The target is a MobA-like NTP transferase domain-containing protein from Bacteroidia.

Target sequence: MRNIKKNILLIAGTGRNVGKTLFACRLIEELACKNELVCIKVSPHFHELSKELEIIRETEDFIIAKENNKKGSKDSNRLFQAGSKKVYYVQAKDDHLPEVLSYFEKILTPETPVISESGGLRDFIEPGLFLMINKKNNNDIKPRAIGYGKLADKWFEFNGENFNFTADKITFANNEWKIKN

Starting minibinder: QLFSSAALKKMSNAELKQLYRMLLDEYQRREAAKAAAGSSSKADEEETEAIYKQLQEIFRLLASRGQ

The predicted pose of the binder on its target:
């Protein structure tokens, strides 16, 4: 079954600290003046939530929270500070992502530009763009990331400070994400 | 078909992406066969590991090119 979501941009990485949030922030800074962006950060790990997060859906299997705090230093705070209109933080294992998607389908429209830090969502949607970030000198790319490689629209590198692909090459037009020429 | 690092570096981005898709399909077929059988020989595991190592190498090369 094809589940095409041209208004969703996915950012996945080959591991931790590959710069996913930093790249998302740069993209938001490029586009927020013309777009009311929504960010959804997905974590497969369950850990204690910040007290400032507003839990909007919780089950045994996943938590969806809304970030309302622009002052913190966590990734969801940084996305909000960069200019995203709304920021959601999700804790879910991959096999529960369809339920998370169902929730967001009820509250977002196909015209809403969405940036999501998630590799696992790629298993359930065909996004407008799928980006893969590898950290320079990472010699142990896990099988899951290898599998996503053939699906990525762009593979690029983070050297600890900068990327060899710039966020100004991405645009949202006609309700879909595109890479400029 | 596995290639040396020197040979990979000479390939175009299109050639690398095509090779990546071919090797990934083979890797996934081997992993599915191993799971279905519940085991695999040492030789099969070594061949699968070699494919996996080359997939990692191609991935790094494409990422370093911003592709």
């Amino acid at each position: 079954m094809r589940n095409i979501k041209k208004n969703i941009l996915l950012i996945a990485g080959t591991g931790r600290n590959v710069g996913k949030t930093l790249f998302a922030c740069r993209l938001i800074e490029e586009l927020a003046c013309k777009n009311e962006l929504v960010c959804i950060k997905v974590s497969p790990h369950f850990h204690e939530l910040s007290k400032e997060l507003e839990i909007i859906r919780e089950t045994e299997d996943f938590i969806i929270a809304k970030e309302n705090n622009k002052k913190g230093s966590k990734d969801s705070n940084r996305l909000f500070q960069a200019g995203s209109k709304k920021v959601y933080y999700v804790q879910a294992k991959d096999d529960h992502l369809p339920e998370v998607l169902s929730y967001f389908e009820k509250i977002l429209t196909p015209e809403t530009p969405v940036i999501s830090e998630s590799g696992g969502l790629r298993d359930f949607i065909e996004p407008g763009l799928f980006l893969m970030i590898n950290k320079k000198n990472n010699n142990d790319i896990k099988p899951r990331a290898i599998g996503y490689g053939k699906l990525a629209d762009k593979w690029f590198e983070f050297n600890g400070e900068n990327f060899n692909f710039t966020a100004d090459k991405i645009t949202f037009a006609n309700n879909e994400w595109k890479i400029k020429n | 078909q596995l290639f040396s690092s020197a040979a990979l570096k000479k390939m175009s981005n299109a050639e690398l992406k095509q090779l990546y898709r071919m090797l990934l399909d083979e890797y996934q077929r081997r992993e599915a066969a191993k799971a279905a059988a519940g085991s695999s020989s040492k030789a099969d595991e070594e061949e699968t590991e070699a494919i996996y190592k080359q997939l990692q190498e191609i991935f790094r090369l494409l990422a370093s090119r911003g592709q």

All structures and binding effects here are computed predictions, not measurements.

## Binder positions 21, 52, 63 and 64

What happens with glutamate in place of Arg21 and Ser64, asparagine in place of Tyr52 and glycine in place of Ala63? Arg21, in helix 2, touches the target's Lys150. The others, in helix 3, hydrogen-bond to the target: Tyr52 to Ile141, the other two to Asn164.

The mutant is expected to hurt badly and has no reliable pose. Glycine may loosen the helix, and the start remains the working design.

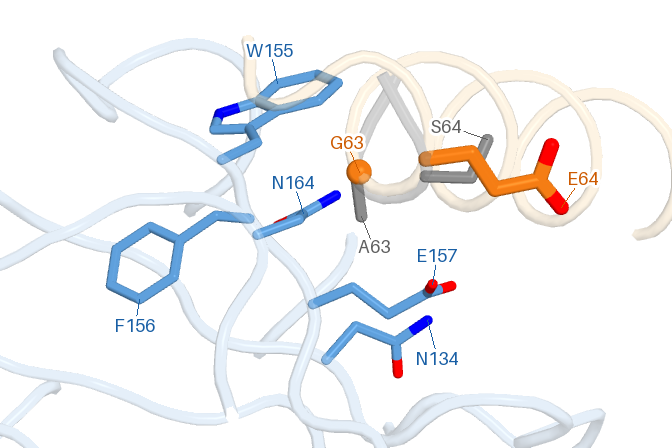
Glycine for Ala63 and glutamate for Ser64 near the target's Phe156 and Asn164, with old side chains gray, new ones orange and target residues blue. Only one of the repeated predictions is pictured each time, with dashes for its possible hydrogen bonds; some don't hold up in repeat predictions, and the text doesn't count them.

## Positions 21, 25, 52 and 65

How about glutamate in place of Arg21 and Asp25, phenylalanine in place of Tyr52 and tryptophan in place of Arg65? Asp25 forms a salt bridge with the target's Lys150, while Arg65 grazes its Asn164.

Little change is expected, so nothing is kept. Neither glutamate holds the lysine, but Phe52 rests against the target's Pro143 and Ile146, perhaps offsetting the losses.

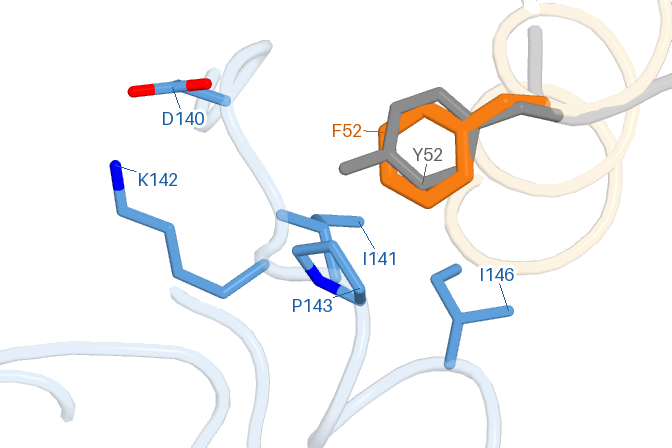
Phenylalanine for Tyr52 beside the target's Ile141, Pro143 and Ile146.

## Positions 20 and 21

What does tryptophan in place of Tyr20 do, with valine in place of Arg21? Tyr20, in helix 2, hydrogen-bonds to the backbone of the target's Ile146 and lies against its Gly149, Lys150 and Trp155.

The pair is expected to hurt. Trp20 keeps the packing but loses the hydrogen bond, a plausible cause, though Val21 also loses contact.

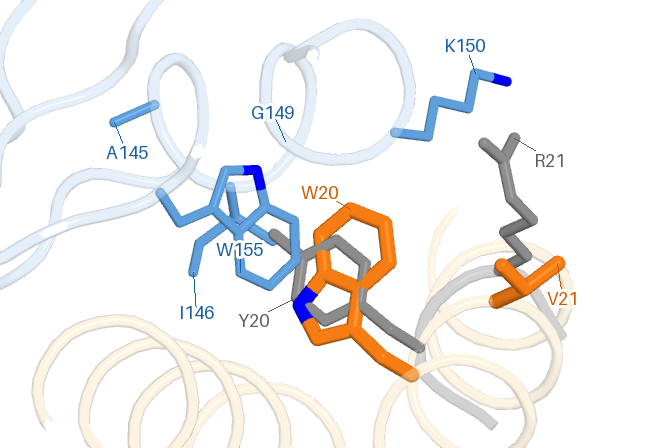
Tryptophan for Tyr20 and valine for Arg21 near the target's Ile146 and Lys150.

## Positions 21 and 54

And lysine in place of Arg21, with glutamate in place of Gln54? Only the arginine touches the target, at Lys150.

Predicted binding is about the same, and neither is adopted. Both new side chains lack steady contacts, suggesting Arg21 contributes little.

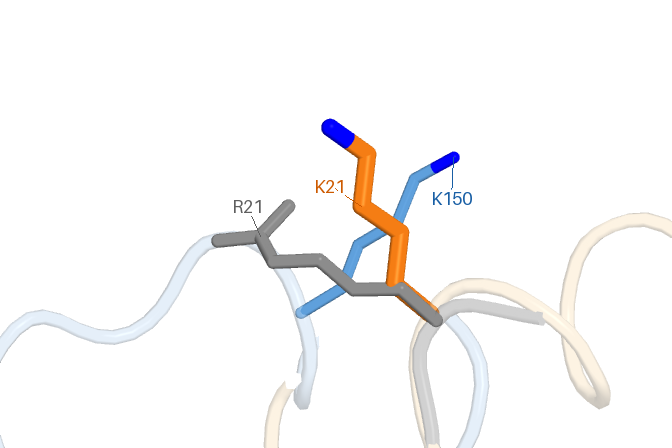
Lysine for Arg21 beside the target's Lys150.

## Positions 52 and 55

How does helix 3 take phenylalanine in place of Tyr52 and tryptophan in place of Leu55? The leucine sits against the target's Ile146.

This is expected to hurt severely, leaving no dependable pose. Since Phe52 was tolerated earlier, tryptophan's bulk is the likelier problem.

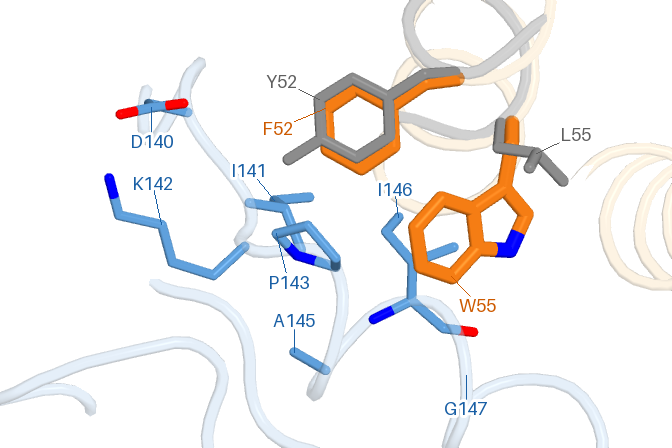
Phenylalanine for Tyr52 and tryptophan for Leu55, overlaid on the working design's pose near the target's Pro143 and Ile146.

## Positions 20 and 67

What follows from aspartate in place of Tyr20 and leucine in place of Gln67? Tyr20 bonds to the target's Ile146, and the terminal Gln67 pairs backbone to backbone with its Trp155.

These substitutions are expected to hurt greatly, and the pose is uncertain. A short, charged aspartate probably cannot replace the ring's packing.

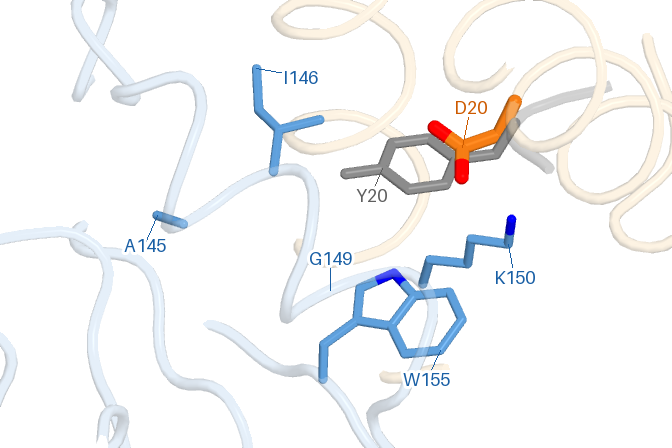
Aspartate for Tyr20 near the target's Ile146 and Trp155.

## Positions 25 and 55

What about asparagine in place of Asp25 and glutamate in place of Leu55? The originals meet the target's Lys150 and Ile146, respectively.

The mutant is expected to hurt considerably. The salt bridge goes, and Glu55 puts charge against the hydrophobic isoleucine. That charge seems the larger cost, since losing the bridge was tolerated before.

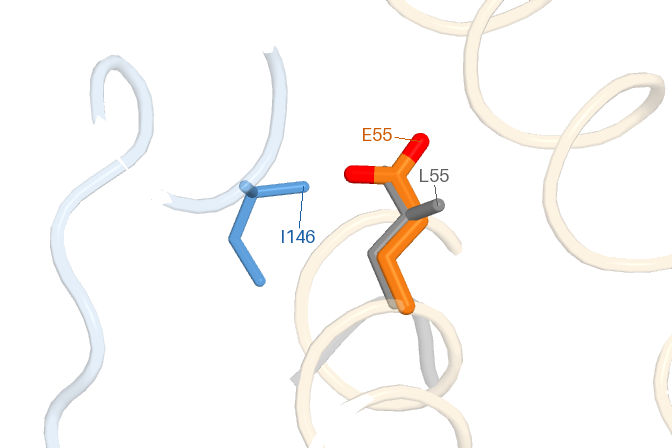
Glutamate for Leu55 beside the target's Ile146.

## Positions 28, 62, 64 and 65

What comes of glutamate in place of Gln28, tyrosine in place of Leu62 and Arg65, and alanine in place of Ser64? Gln28 brushes the target's Lys150, Leu62 meets its Trp155, and Ser64 and Arg65 lie by its Asn164.

Together they are expected to hurt. Glu28 gains a salt bridge to the lysine and the other contacts persist, leaving the decline unexplained.

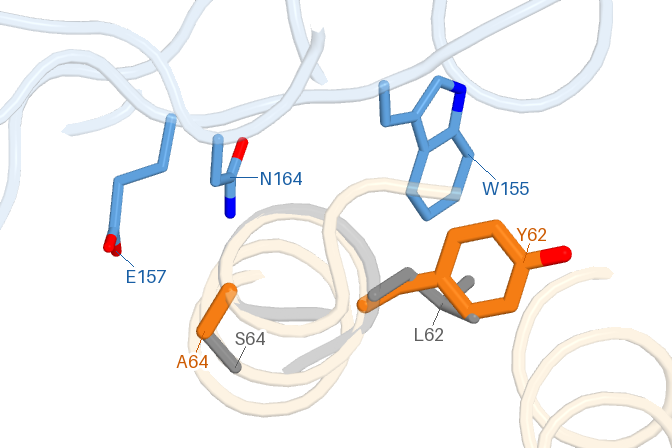
Alanine for Ser64 and tyrosine for Leu62 near the target's Trp155 and Asn164.

## Positions 17, 20, 63 and 67

How does the binder fare with histidine in place of Lys17, isoleucine in place of Tyr20, proline in place of Ala63 and glutamate in place of Gln67? Ala63 touches the target's Phe156, and the rest adjoin its Trp155.

This set is expected to hurt heavily, with no trustworthy pose. Proline may disrupt helix 3, and isoleucine lacks tyrosine's ring and hydroxyl.

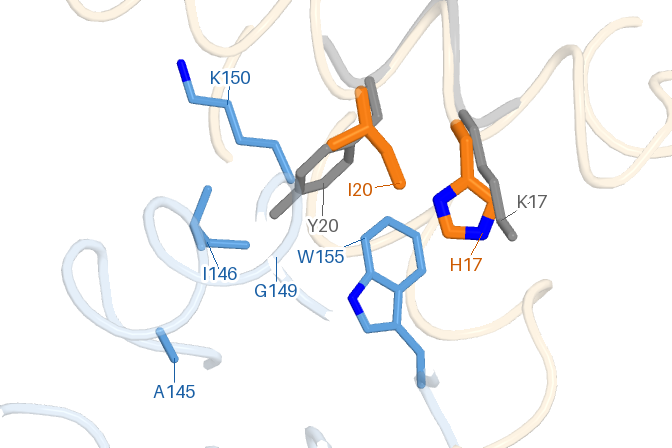
Isoleucine for Tyr20 and histidine for Lys17, overlaid on the working design's pose near the target's Ile146 and Trp155.

## Positions 28 and 52

What of glutamate in place of Gln28 with phenylalanine in place of Tyr52? Gln28 skims the target's Lys150, while Tyr52 bonds to its Ile141 and touches its Pro143.

The pair is expected to help and enters the working design. Glu28 takes over Asp25's salt bridge to the lysine, and Phe52 trades the hydrogen bond for nonpolar contact with the target's Ile146. Either or both could explain the gain.

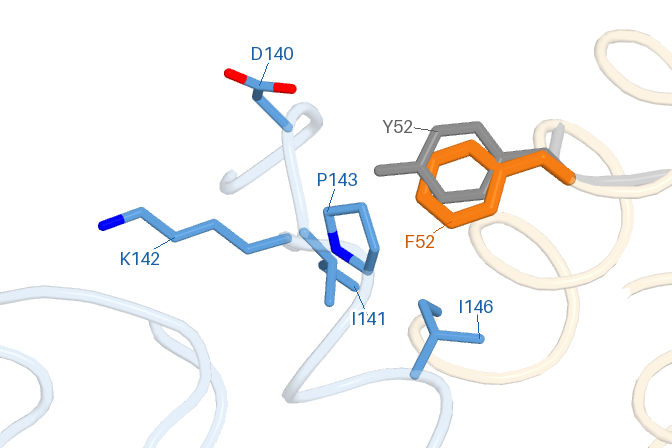
Phenylalanine for Tyr52 beside the target's Pro143 and Ile146.

## Positions 20, 28, 62 and 67

What results from glutamate in place of Tyr20 and Gln67, tyrosine in place of Glu28 and methionine in place of Leu62? Glu28 holds the target's Lys150, and the others contact its Trp155.

The combination is expected to hurt sharply, and no convincing pose emerges. Removing both Tyr20's ring and the salt bridge probably leaves helix 2 poorly anchored.

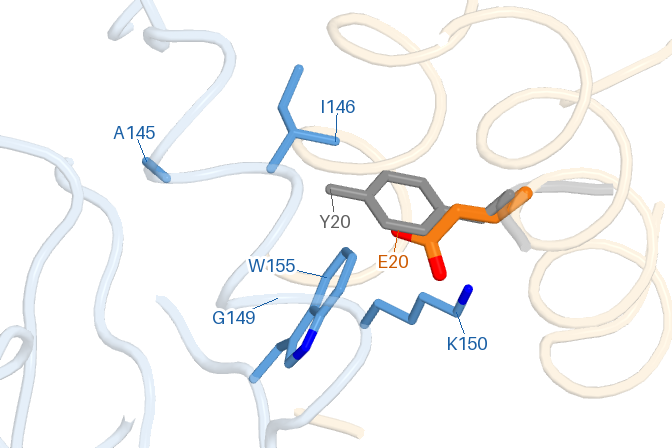
Glutamate for Tyr20 near the target's Ile146 and Trp155.

## Positions 44 and 47

What about alanine in place of Asp44 and arginine in place of Glu47? Neither helix 3 residue steadily touches the target.

No real difference is expected, and the working design stands. Both remain outside the interface, although the binder's Arg60 gains a hydrogen bond to the target's Asn139.

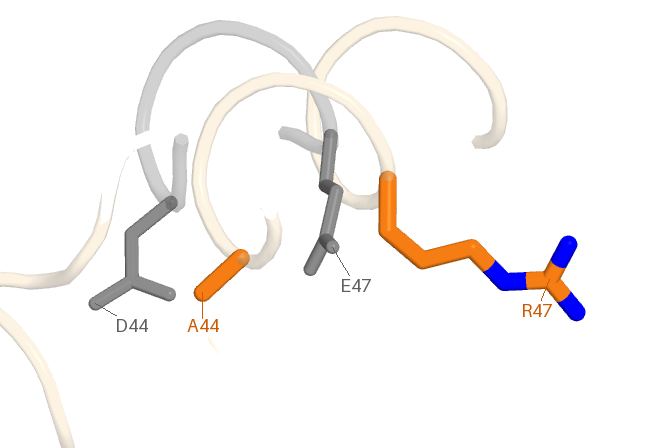
Alanine for Asp44 and arginine for Glu47, with no target residue close enough to draw.

## Positions 62 and 67

What is the effect of tryptophan in place of Leu62 and isoleucine in place of Gln67? Both originals contact the target's Trp155.

They are expected to hurt. Those contacts survive, but the binder's Phe59 loses touch with the target's Asn134, perhaps because the larger ring nudges helix 3.

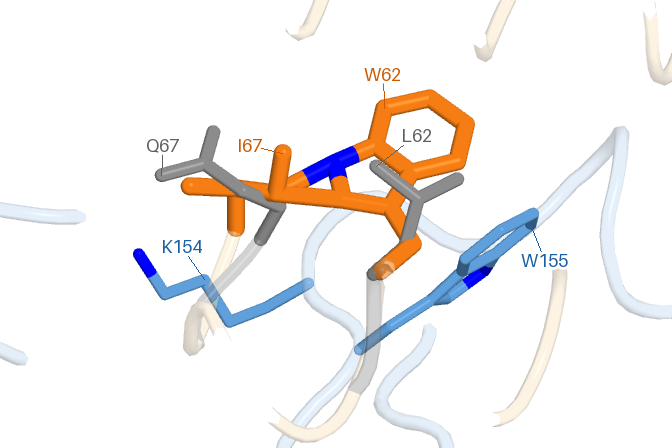
Isoleucine for Gln67 and tryptophan for Leu62 near the target's Lys154 and Trp155.

## Positions 3, 19, 21 and 54

What happens with lysine in place of Phe3, arginine in place of Leu19, leucine in place of Arg21 and glutamate in place of Gln54? None steadily contacts the target in the working design.

The mutant is expected to help, and all four are carried forward. Only Leu21 reaches the target, settling against Lys150, presumably along its hydrocarbon stem. Charged residues replacing greasy ones away from the interface may also contribute.

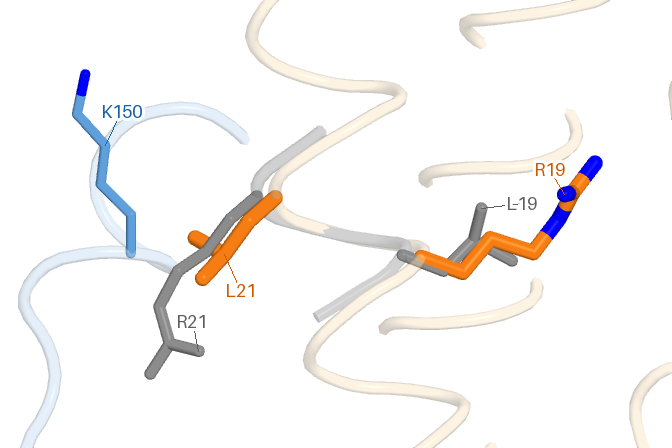
Leucine for Arg21 and arginine for Leu19, with the target's Lys150.

## Positions 52 and 63

How about tryptophan in place of both Phe52 and Ala63? Phe52 covers the target's Pro143 and Ile146, while Ala63 nestles against its Phe156.

This is expected to hurt badly, with no credible pose. Crowding is likely, especially where the small alanine sat.

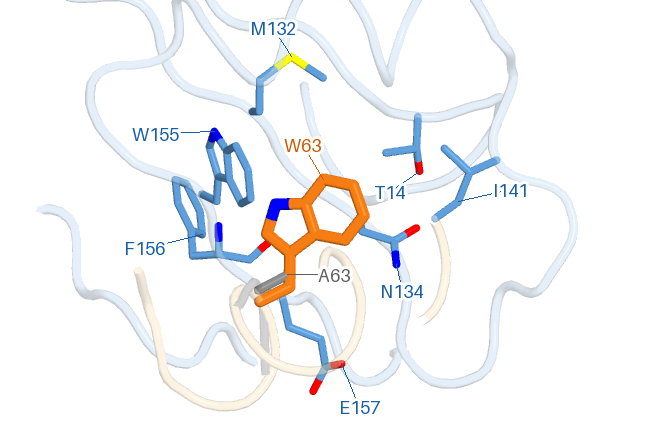
Tryptophan for Ala63 near the target's Met132, Asn134 and Phe156.

## Positions 20 and 64

What does phenylalanine in place of Tyr20 do, with leucine in place of Ser64? Tyr20's hydroxyl bonds to the target's Ile146, and Ser64's backbone to its Asn164.

The pair is expected to hurt greatly. Leu64 keeps its bond, whereas Phe20 loses both its bond and contact with the target's Trp155. The hydroxyl probably helps position the ring.

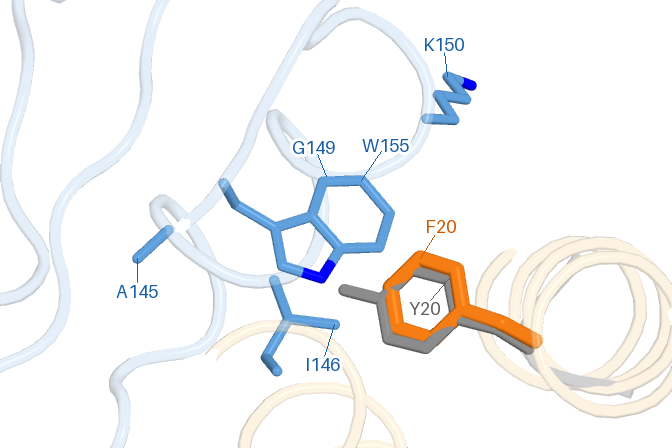
Phenylalanine for Tyr20 near the target's Ile146, Gly149 and Trp155.

## Positions 59, 62, 64 and 67

And tyrosine in place of Phe59, methionine in place of Leu62 and Gln67, and leucine in place of Ser64? Phe59 sits among the target's Thr14, Met132, Asn134, Ile141, Ile146 and Trp155. The others contact its Trp155 or Asn164.

These are expected to hurt. Tyr59 exchanges the target's Asn134 for Gly149, while the other three keep their partners. A hydroxyl may suit this largely nonpolar pocket poorly.

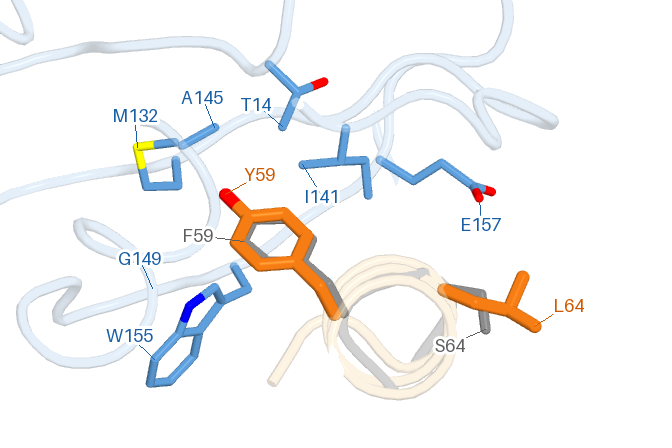
Tyrosine for Phe59 and leucine for Ser64 near the target's Met132, Ile141 and Trp155.

## Positions 59 and 67

What about tyrosine in place of Phe59 with phenylalanine in place of Gln67? Phe59 fills that pocket, and Gln67 pairs with the backbone of the target's Trp155.

The mutant is expected to hurt severely, and its pose is unresolved. The hydroxyl is again suspect, possibly compounded by a bulky terminus.

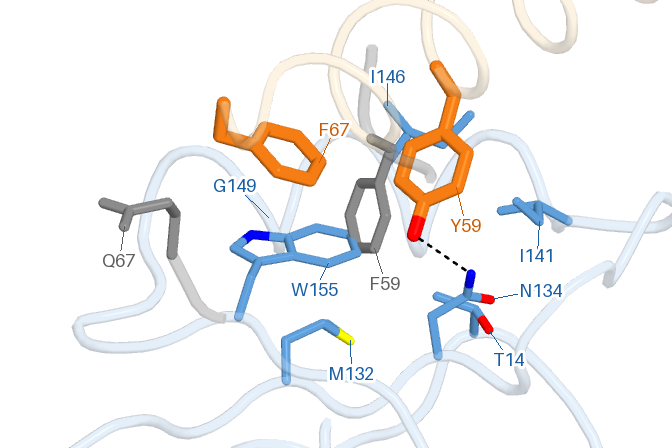
Tyrosine for Phe59 and phenylalanine for Gln67 near the target's Met132, Ile146 and Trp155.

## What the predictions favor

The best design carries Lys3, Arg19, Leu21, Glu28, Phe52 and Glu54. It has a confidently modelled interface and is predicted to bind far better than the start.

Final sequence: QLKSSAALKKMSNAELKQRYLMLLDEYERREAAKAAAGSSSKADEEETEAIFKELQEIFRLLASRGQ

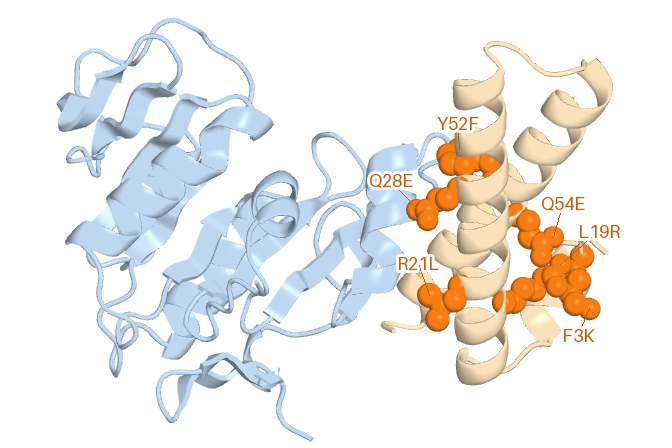
The final complex, with the target pale blue, the binder pale orange and substituted side chains as orange spheres.

The predictions favor surrounding the target's Ile146 with the binder's Tyr20, Phe52, Leu55 and Phe59. Position 20 appears to need both ring and hydroxyl, since every mutant altering it fares worse. The target's Lys150 suits leucines at binder positions 21 and 24 and glutamate at 28. Leu62 and a small Ala63 fit against the target's Trp155 and Phe156, while the binder's last residues make backbone hydrogen bonds to the target's Lys154, Trp155 and Asn164.

Although substitutions were never tested singly, the predictions argue against charge at binder positions 20 and 55, a hydroxyl at 59, larger side chains at 55, 62 and 63, and glycine or proline at 63.